An arginine on a loop of the target, an mRNA interferase from Actinomycetes, sits between acidic side chains of the starting nanobody. The site around it includes a run of threonines, exposed tryptophans and several more arginines.

Target sequence: MGVGRVDMTPRPITGEIWWAQPDSTVGREQFGRRPVLIVSNEQYHQVVTTLVITVPLTTTDRGWSNHVRVCPEGLGRASFAMTEQVRTISRQRLVERIGRVDSQTMAEVRMWISDWIR

Starting nanobody (VHH) sequence: DVQLVESGGGLVQPGGSLRLSCAYSGSISGISMMDWYRQAPGKERELVAGISLWDSNYADSTNYADSVKGRFTISRDSAKNTVYLQMNSLKPEDTAVYYCNAEVWRGREEHNYWGQGTQVTVSS

Structure prediction before any mutation:
């Protein structure tokens, strides 16, 4: 028995920022979307085809060093990656690509995530 | 729009405890973060504690200002649409108006909604 596949499966790349919808089967997904930074690497993406590891963004500067400043083109203002909230989500929650962060920013985000799990 | 109503403030002696409540209602889908701020007379509003609410399948992430760590606890009861701030070992410098804030993404914009505030006075 085959399950039909939609060829519209998101293909995220590490360092990209995407609009993502909430984790539930909420009927109004356009409410509650928030930007997330893709931190999983390309080997992960090739092996784990339905999931992605993300860090959510906020525009509120809370002054905490583990909230890494990012300046993505698609959001129009400075944002902060809340590294303590790293989580794995279904790729089907990814709705629309916003932009990318530079390699230096990714290195800082990954450093914080590594520090949380070592 | 999201409506926030704080309650539970009052006058308390040093070393005492209070629990603040922030009831949220309205278009509450998509609240990603809720924070408690405080503002003492003549001072800037400052962040006290924050809690992440975006995903129901994850435990809430909490963060605290250094000045309140170990004394204050932020929590929520999603069944009651309420966020709490448990304040223990209160000091006179905790005297302030306490404000609840909700962070919500609508379209491409992040919005912040504020309550009216509740006064906490710590005085002997």
């Amino acid at each position: 028995m085959g399950v039909g596949r939609v060829d519209m499966t998101p293909r995220p790349i590490t360092g990209e920022i995407w609009w993502a919808q909430p984790d539930s089967t909420v009927g109004r997904e356009q409410f509650g979307r928030r930007p997330v930074l893709i931190v999983s690497n390309e080997q992960y993406h090739q092996v784990v085809t339905t999931l992605v590891i993300t860090v959510p963004l906020t525009t509120t500067d809370r002054g905490w060093s583990n909230h890494v400043r990012v300046c993505p083109e698609g959001l129009g203002r400075a944002s902060f990656a809340m590294t303590e909230q790293v989580r794995t989500i279904s790729r089907q929650r990814l709705v629309e690509r916003i932009g990318r962060v530079d390699s230096q920013t990714m290195a800082e985000v990954r450093m914080w995530i590594s520090d949380w799990i070592r | 729009d999201v409506q926030l109503v704080e309650s539970g403030g009052g006058l308390v002696q040093p070393g005492g405890s209070l629990r603040l409540s922030c009831a949220y209602s309205g278009s509450i889908s998509g609240i990603s973060m809720m924070d408690w701020y405080r503002q003492a007379p003549g001072k800037e509003r400052e962040l006290v504690a924050g809690i992440s609410l975006w995903d129901s399948n994850y435990a809430d992430s909490t963060n605290y200002a250094d000045s309140v760590k170990g004394r204050f606890t932020i929590s929520r009861d999603s069944a009651k649409n309420t966020v709490y701030l448990q304040m223990n070992s209160l000091k006179p410098e905790d005297t302030a108006v306490y404000y609840c804030n909700a962070e919500v993404w609508r379209g491409r914009e992040e919005h912040n909604y504020w309550g009216q505030g509740t006064q906490v006075t710590v005085s002997s």

All structures and outcomes described here come from computation, not measurement. Residues are numbered sequentially along each chain, without an antibody scheme.

That arginine is target Arg62, and it forms salt bridges with binder Asp35 in CDR1 and Glu103 in CDR3. CDR3 also reaches target Trp19 and the threonine run, Thr58 to Thr60, while CDR2 faces target Asp23, Arg87 and Arg93. Every mutation is in the binder. Each variant is built on and compared with the baseline, the best design up to that point.

Asp55Arg + Tyr58Lys, both in CDR2, is predicted to be deleterious. Binder Asp55 forms salt bridges with target Arg87 and Arg93, while binder Tyr58 rests against Arg87 and hydrogen bonds to the backbone of target Thr88. Neither replacement keeps a stable contact, probably because positive side chains suit this arginine patch poorly.

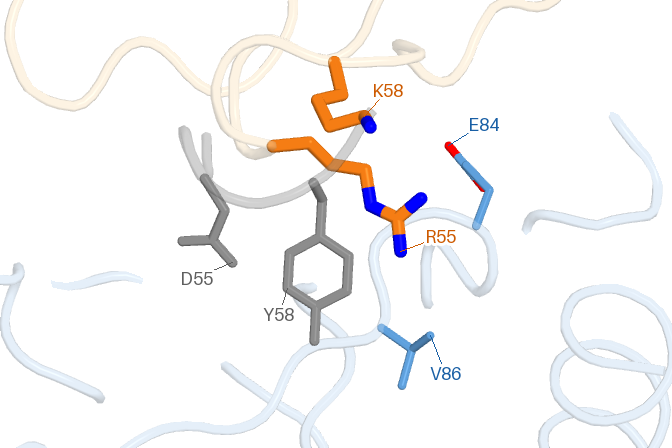
Asp55Arg + Tyr58Lys, with the old binder laid onto the new pose, old side chains in gray, new ones in orange, and target Glu84 and Val86 in blue. Here and below, any dashes link polar atoms that lie close in one sampled model; the description keeps to bonds found in a majority of the models.

Ser29His + Asp35Pro, in CDR1, is strongly disfavored by the calculation. Binder Ser29 only grazes target Phe31 and Gly32, whereas binder Asp35 pairs with target Arg62. The variant cannot be placed reliably on the target. Proline removes the charge and may distort the backbone, though its effect is not separated from that of the histidine.

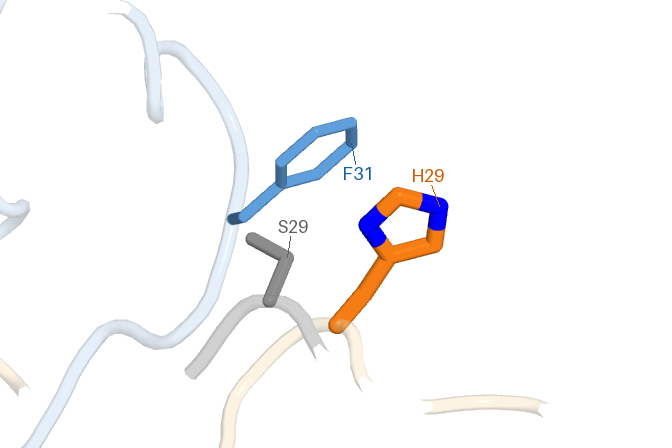
Ser29His, shown with target Phe31.

Gly30Leu + Asp35Asn, also in CDR1, is predicted to be strongly deleterious. Binder Gly30 lightly touches target Gly32 in the baseline, and the variant yields no trustworthy complex. Asparagine keeps roughly the shape of aspartate but cannot form the salt bridge to target Arg62. This suggests that the charge matters, although the leucine may contribute.

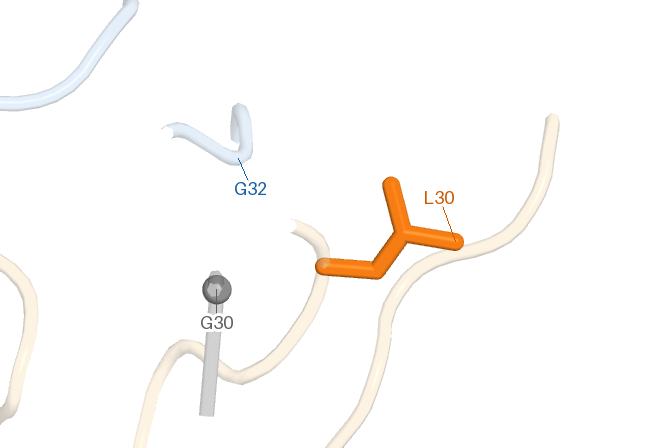
Gly30Leu, shown with target Gly32.

The calculation strongly disfavors Arg108Lys + Glu110Leu in CDR3. Binder Arg108 lies against target Trp19, and binder Glu110 hydrogen bonds to target Thr58 and to the side chain and backbone of Thr59. The variant's binding mode is uncertain. A leucine side chain can accept none of those bonds, making it a likelier cause than the conservative lysine.

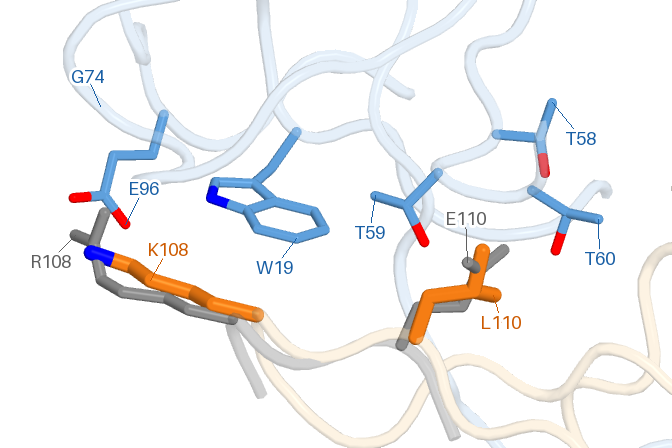
Arg108Lys + Glu110Leu, with target Trp19, Thr58, Thr59, Thr60 and Glu96.

Gly30Arg + Arg108Ser, spanning CDR1 and CDR3, is predicted to be highly deleterious. No dependable pose emerges. Serine probably gives up the packing against target Trp19, while the new arginine brings bulk and positive charge near target Gly32 and the arginines that follow it. Either could be responsible.

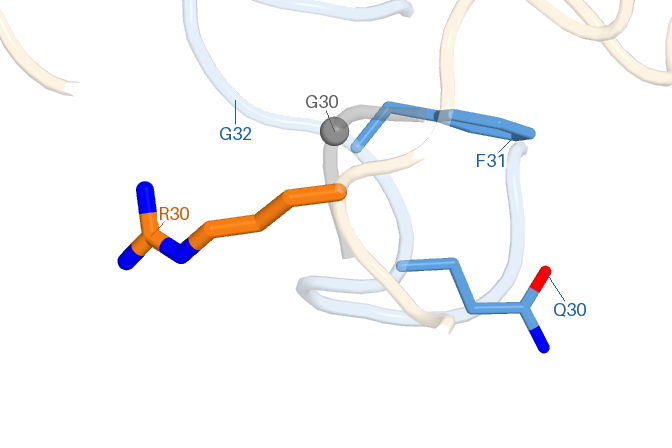
Gly30Arg, with target Gln30, Phe31 and Gly32.

Asn57Ser + Tyr58His, in CDR2, is predicted to be neutral, so the baseline stays. Serine retains a hydrogen bond to target Asp23, although the bond from the binder backbone at this position goes. Histidine still lies against target Arg87 but lacks the tyrosine's bond to the backbone of target Thr88. Binder Trp54 gains packing against target Gln21 and Arg93, so the losses appear either minor or compensated.

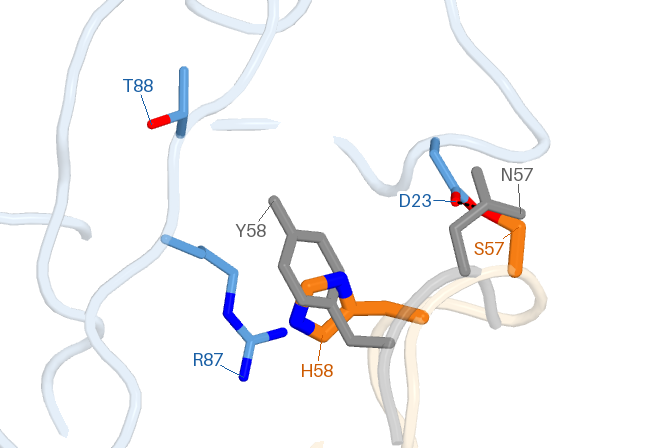
Asn57Ser + Tyr58His, with target Asp23, Arg87 and Thr88.

The calculation neither favors nor disfavors Asp55Met + Asn57Phe, and this CDR2 pair is not kept. Methionine exchanges the aspartate's salt bridges for packing against target Pro22, Arg87, Ile89 and Arg93. Phenylalanine leans on target Asp23 instead of hydrogen bonding to it, and binder Tyr58 loses its bond to target Thr88. Nonpolar contact may make up for the missing polar interactions.

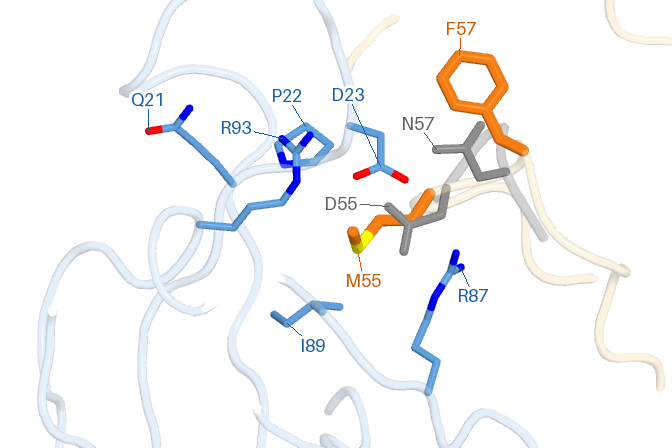
Asp55Met + Asn57Phe, with target Pro22, Asp23, Arg87, Ile89 and Arg93.

Ser56Lys + Trp105Lys, in CDR2 and CDR3, is disfavored. Binder Trp105 covers a surface formed by target Trp19, Arg34, Pro35, Thr59 and Leu75. Its replacement makes a backbone hydrogen bond with target Gly32 but packs only against Gly32 and Arg34, close to that arginine's positive charge. Binder Lys56 keeps just its backbone bond to target Asp23. Losing the broad aromatic face plausibly explains part of the decline.

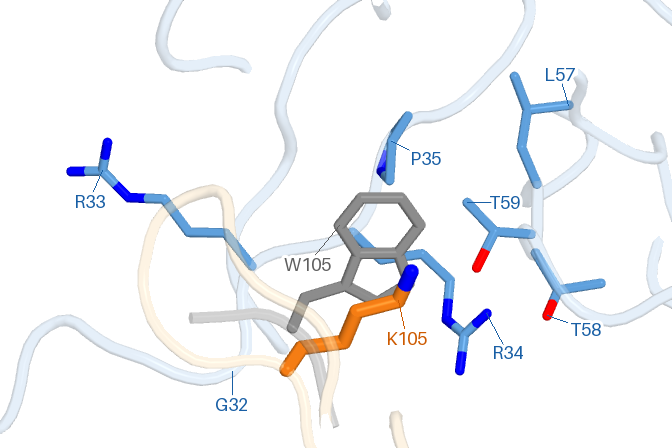
Trp105Lys, with target Gly32, Arg33, Arg34, Pro35 and Thr59.

Met33Glu + Glu110Phe, in CDR1 and CDR3, is predicted to be strongly deleterious. Binder Met33 only brushes target Arg62, Met82 and Gln85, and the variant has no reliable pose to show what a glutamate does there. As with leucine, phenylalanine at binder position 110 removes the carboxylate that engages the target's threonines, a plausible common cause.

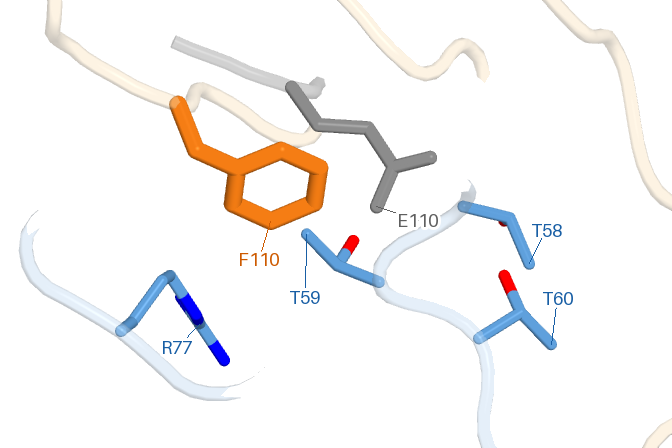
Glu110Phe, with target Thr58, Thr59, Thr60 and Arg77.

Tyr58Arg + Arg106Lys, in CDR2 and CDR3, comes out neutral in the prediction and is not carried forward. Binder Arg58 keeps the bond to the backbone of target Thr88, but gives up packing on target Arg87 and approaches the like charge of Arg93. Binder position 106 loses only a faint contact with target Phe31, and binder Trp54 again gains packing. Tyrosine therefore seems replaceable at position 58.

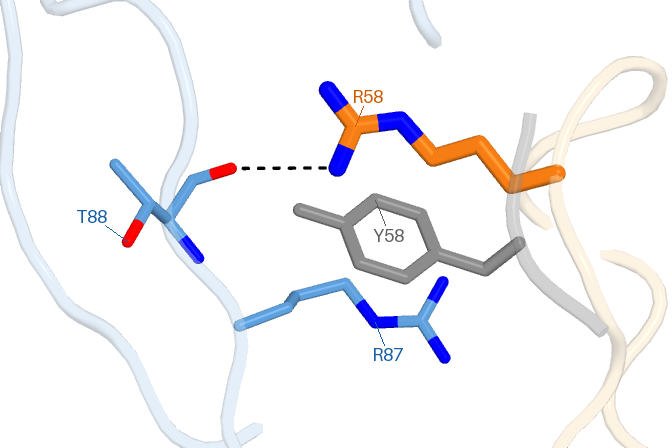
Tyr58Arg, with target Arg87 and Thr88.

Glu103Tyr + Trp105Glu, in CDR3, is heavily disfavored by the calculation. Binder Glu103 hydrogen bonds to target Thr58 and Thr60 as well as pairing with Arg62. The variant removes that charge together with the tryptophan's packing surface, and it finds no convincing placement. The costs of the two mutations cannot be separated.

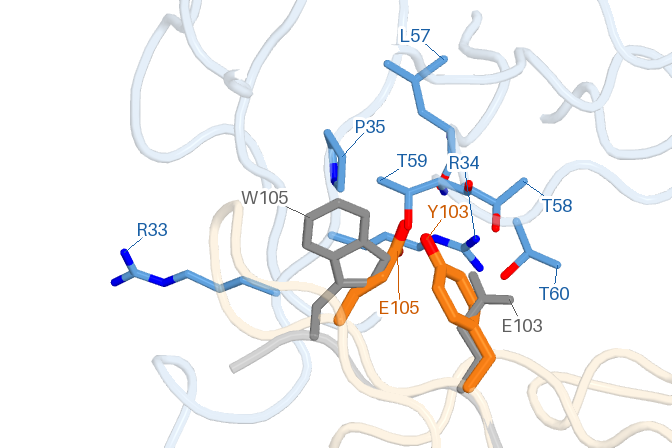
Glu103Tyr + Trp105Glu, with the variant laid onto the earlier design's pose, beside target Arg33 to Pro35 and Leu57 to Thr60.

Ala59Lys + Arg108Glu, in CDR2 and CDR3, is predicted to be beneficial and becomes the baseline. Binder Glu108 still packs against target Trp19, now hydrogen bonds to it, and forms a salt bridge with target Arg33, despite lying near target Glu96. Binder Glu110 also gains a bond to target Thr60. Binder position 59 has no stable contact before or after, so the charge reversal is the likelier explanation, though it is not tested alone.

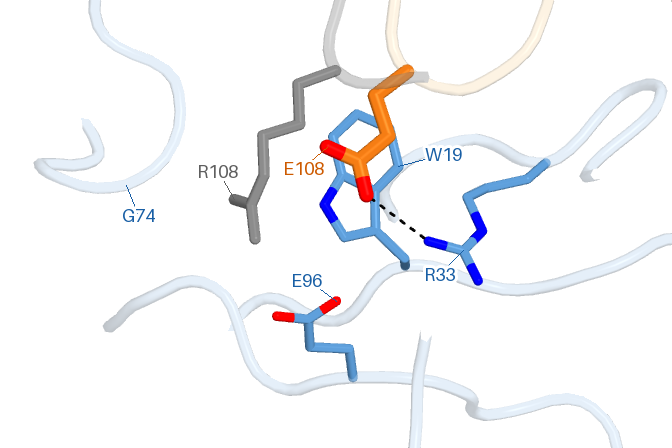
Arg108Glu, with target Trp19, Arg33, Gly74 and Glu96.

Ser32Trp + Ser56Arg, in CDR1 and CDR2, is strongly disfavored. In the new baseline, binder Ser32 sits against target Arg34 and binder Ser56 scarcely reaches target Asp23. The variant cannot be positioned with confidence. Tryptophan may be too large for the space, and arginine adds positive charge to a loop that faces target arginines.

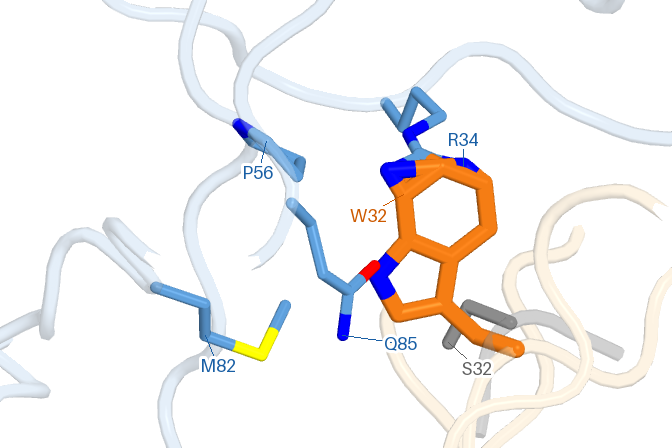
Ser32Trp, with target Arg34, Pro56, Met82 and Gln85.

Ile28Ser + Gly30Ile, in CDR1, is predicted to be neutral and is set aside. Neither position holds a lasting target contact before or after. Binder position 30 can evidently take a larger nonpolar side chain, which makes Asp35Asn the stronger suspect in its earlier pairing with Gly30Leu.

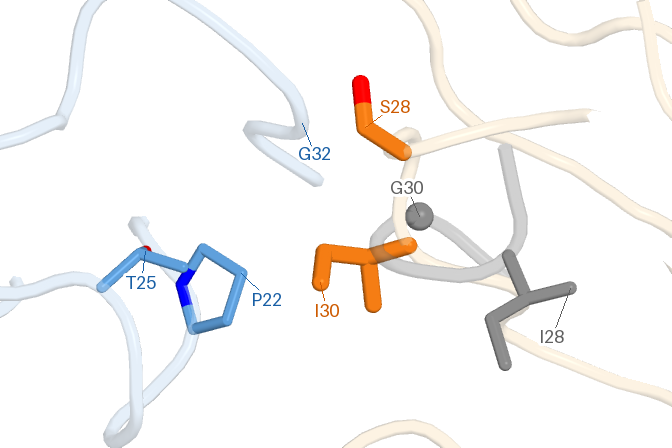
Ile28Ser + Gly30Ile, with target Pro22, Thr25 and Gly32.

The calculation strongly disfavors Ser32Asn + Asp55Gly, in CDR1 and CDR2. Asparagine preserves the contact with target Arg34, but glycine loses both the packing on target Arg87 and the salt bridge to Arg93. Binder Asn63 also stops packing against target Glu84. Unlike methionine, glycine offers nothing in place of the aspartate and may loosen the loop, although the asparagine could share the blame.

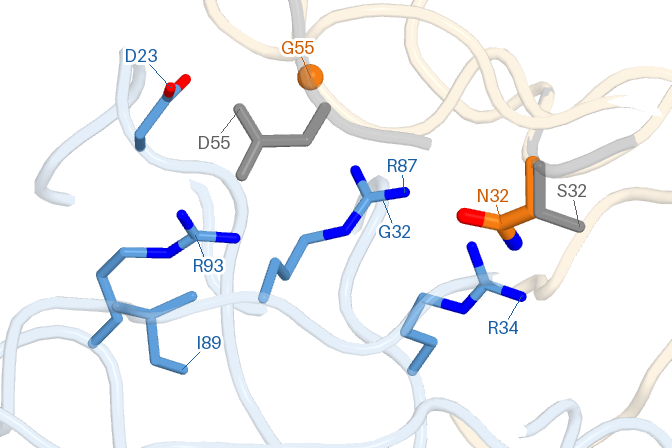
Ser32Asn + Asp55Gly, with target Asp23, Arg34, Arg87 and Arg93.

Asp35Glu + Glu108Phe, in CDR1 and CDR3, is predicted to be highly deleterious. There is no reliable complex to inspect. Phenylalanine cannot reproduce the salt bridge to target Arg33 or the hydrogen bond to Trp19. Glutamate conserves the charge at binder position 35, but its extra length may fit target Arg62 poorly.

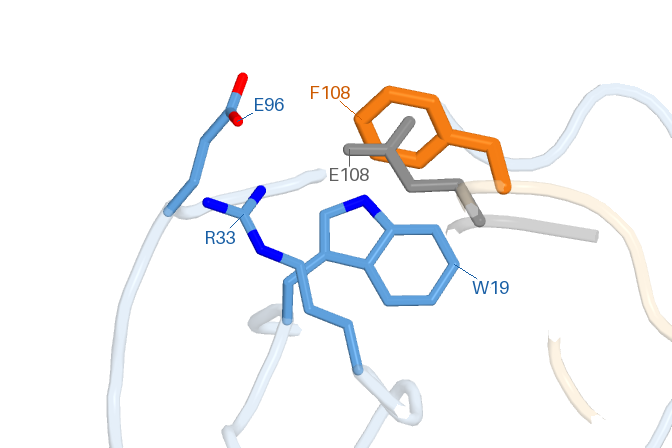
Glu108Phe, with target Trp19, Arg33 and Glu96.

Gly30Ile + Asn112His, in CDR1 and CDR3, is favored by the calculation, and both mutations join the baseline. Where binder Asn112 only skims target Thr60, histidine packs against it and forms a hydrogen bond, while binder Glu103 loses its own bond to that threonine. The backbone of binder Ile30 bonds to target Arg34, and binder Asp55 regains its salt bridge to target Arg87. Gly30Ile appears earlier in a neutral pair, which points toward the histidine, but the new backbone bond may also help.

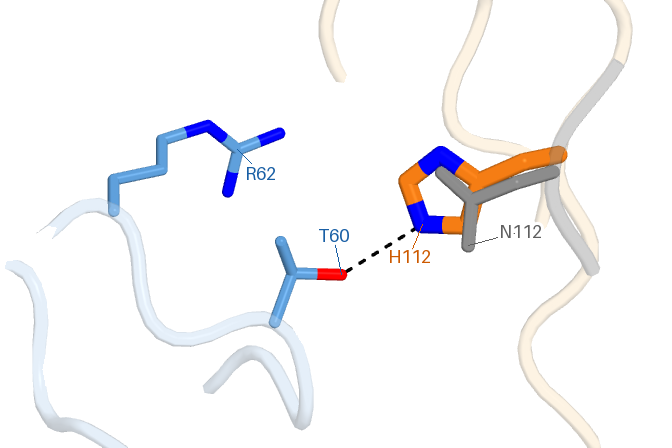
Asn112His, with target Thr60 and Arg62.

Ile28Ser + Asn57Asp, in CDR1 and CDR2, is predicted to be beneficial and is kept. Neither position has a stable target contact in the baseline. The serine gains none, and the aspartate merely comes near the like charge of target Asp23, so the contacts do not explain the result. A more negative binder may suit this arginine-rich site, but that is conjecture.

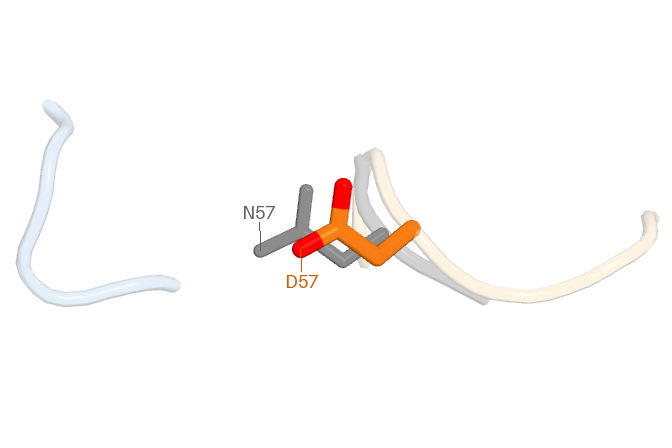
Asn57Asp, with no target residue close enough to be drawn.

This last variant is the best design overall, and the calculation strongly favors it over the start. It carries Ile28Ser + Gly30Ile + Asn57Asp + Ala59Lys + Arg108Glu + Asn112His, and its interface is predicted with confidence.

Final sequence: DVQLVESGGGLVQPGGSLRLSCAYSGSSSIISMMDWYRQAPGKERELVAGISLWDSDYKDSTNYADSVKGRFTISRDSAKNTVYLQMNSLKPEDTAVYYCNAEVWRGEEEHHYWGQGTQVTVSS

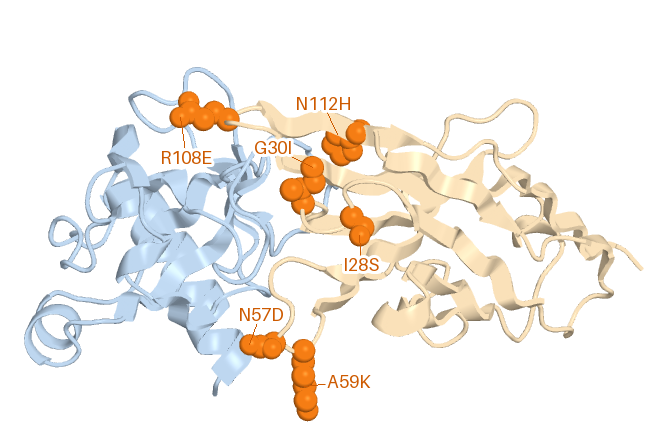
The whole final complex, with the target in pale blue, the binder in pale orange, and side chains that differ from the start as orange spheres.

Against this target, the predictions favor a binder that meets the arginines with acidic side chains: Asp35 and Glu103 at target Arg62, Glu103 also at target Arg34, Glu108 at target Arg33, and Asp55 at target Arg87 and Arg93. Methionine appears to be a workable alternative at binder position 55. Along the target's threonine run they favor hydrogen-bonding side chains, here binder Glu110 and His112, and over target Trp19, Arg34 and Pro35 a large aromatic, binder Trp105.

Other contacts in the final model are untested by mutation. Binder Trp54 lies against target Arg34, binder Ser52 and Ser61 meet target Gln85, and the binder's framework residues Leu47, Asn63 and Ala65 cover target Trp64. Binder positions 28, 57 and 58 appear to leave the most room for change.

The predictions disfavor variants that replace binder Asp35, Glu103 or Trp105, put a hydrophobic residue at 110, place serine or phenylalanine at 108, put arginine or glycine at 55, enlarge Ser32, or add positive charge at 30 or 56. Because all mutations come in pairs, each of these preferences is an inference. Together they favor keeping the salt bridges and aromatic packing intact while adding complementary polar contacts around them.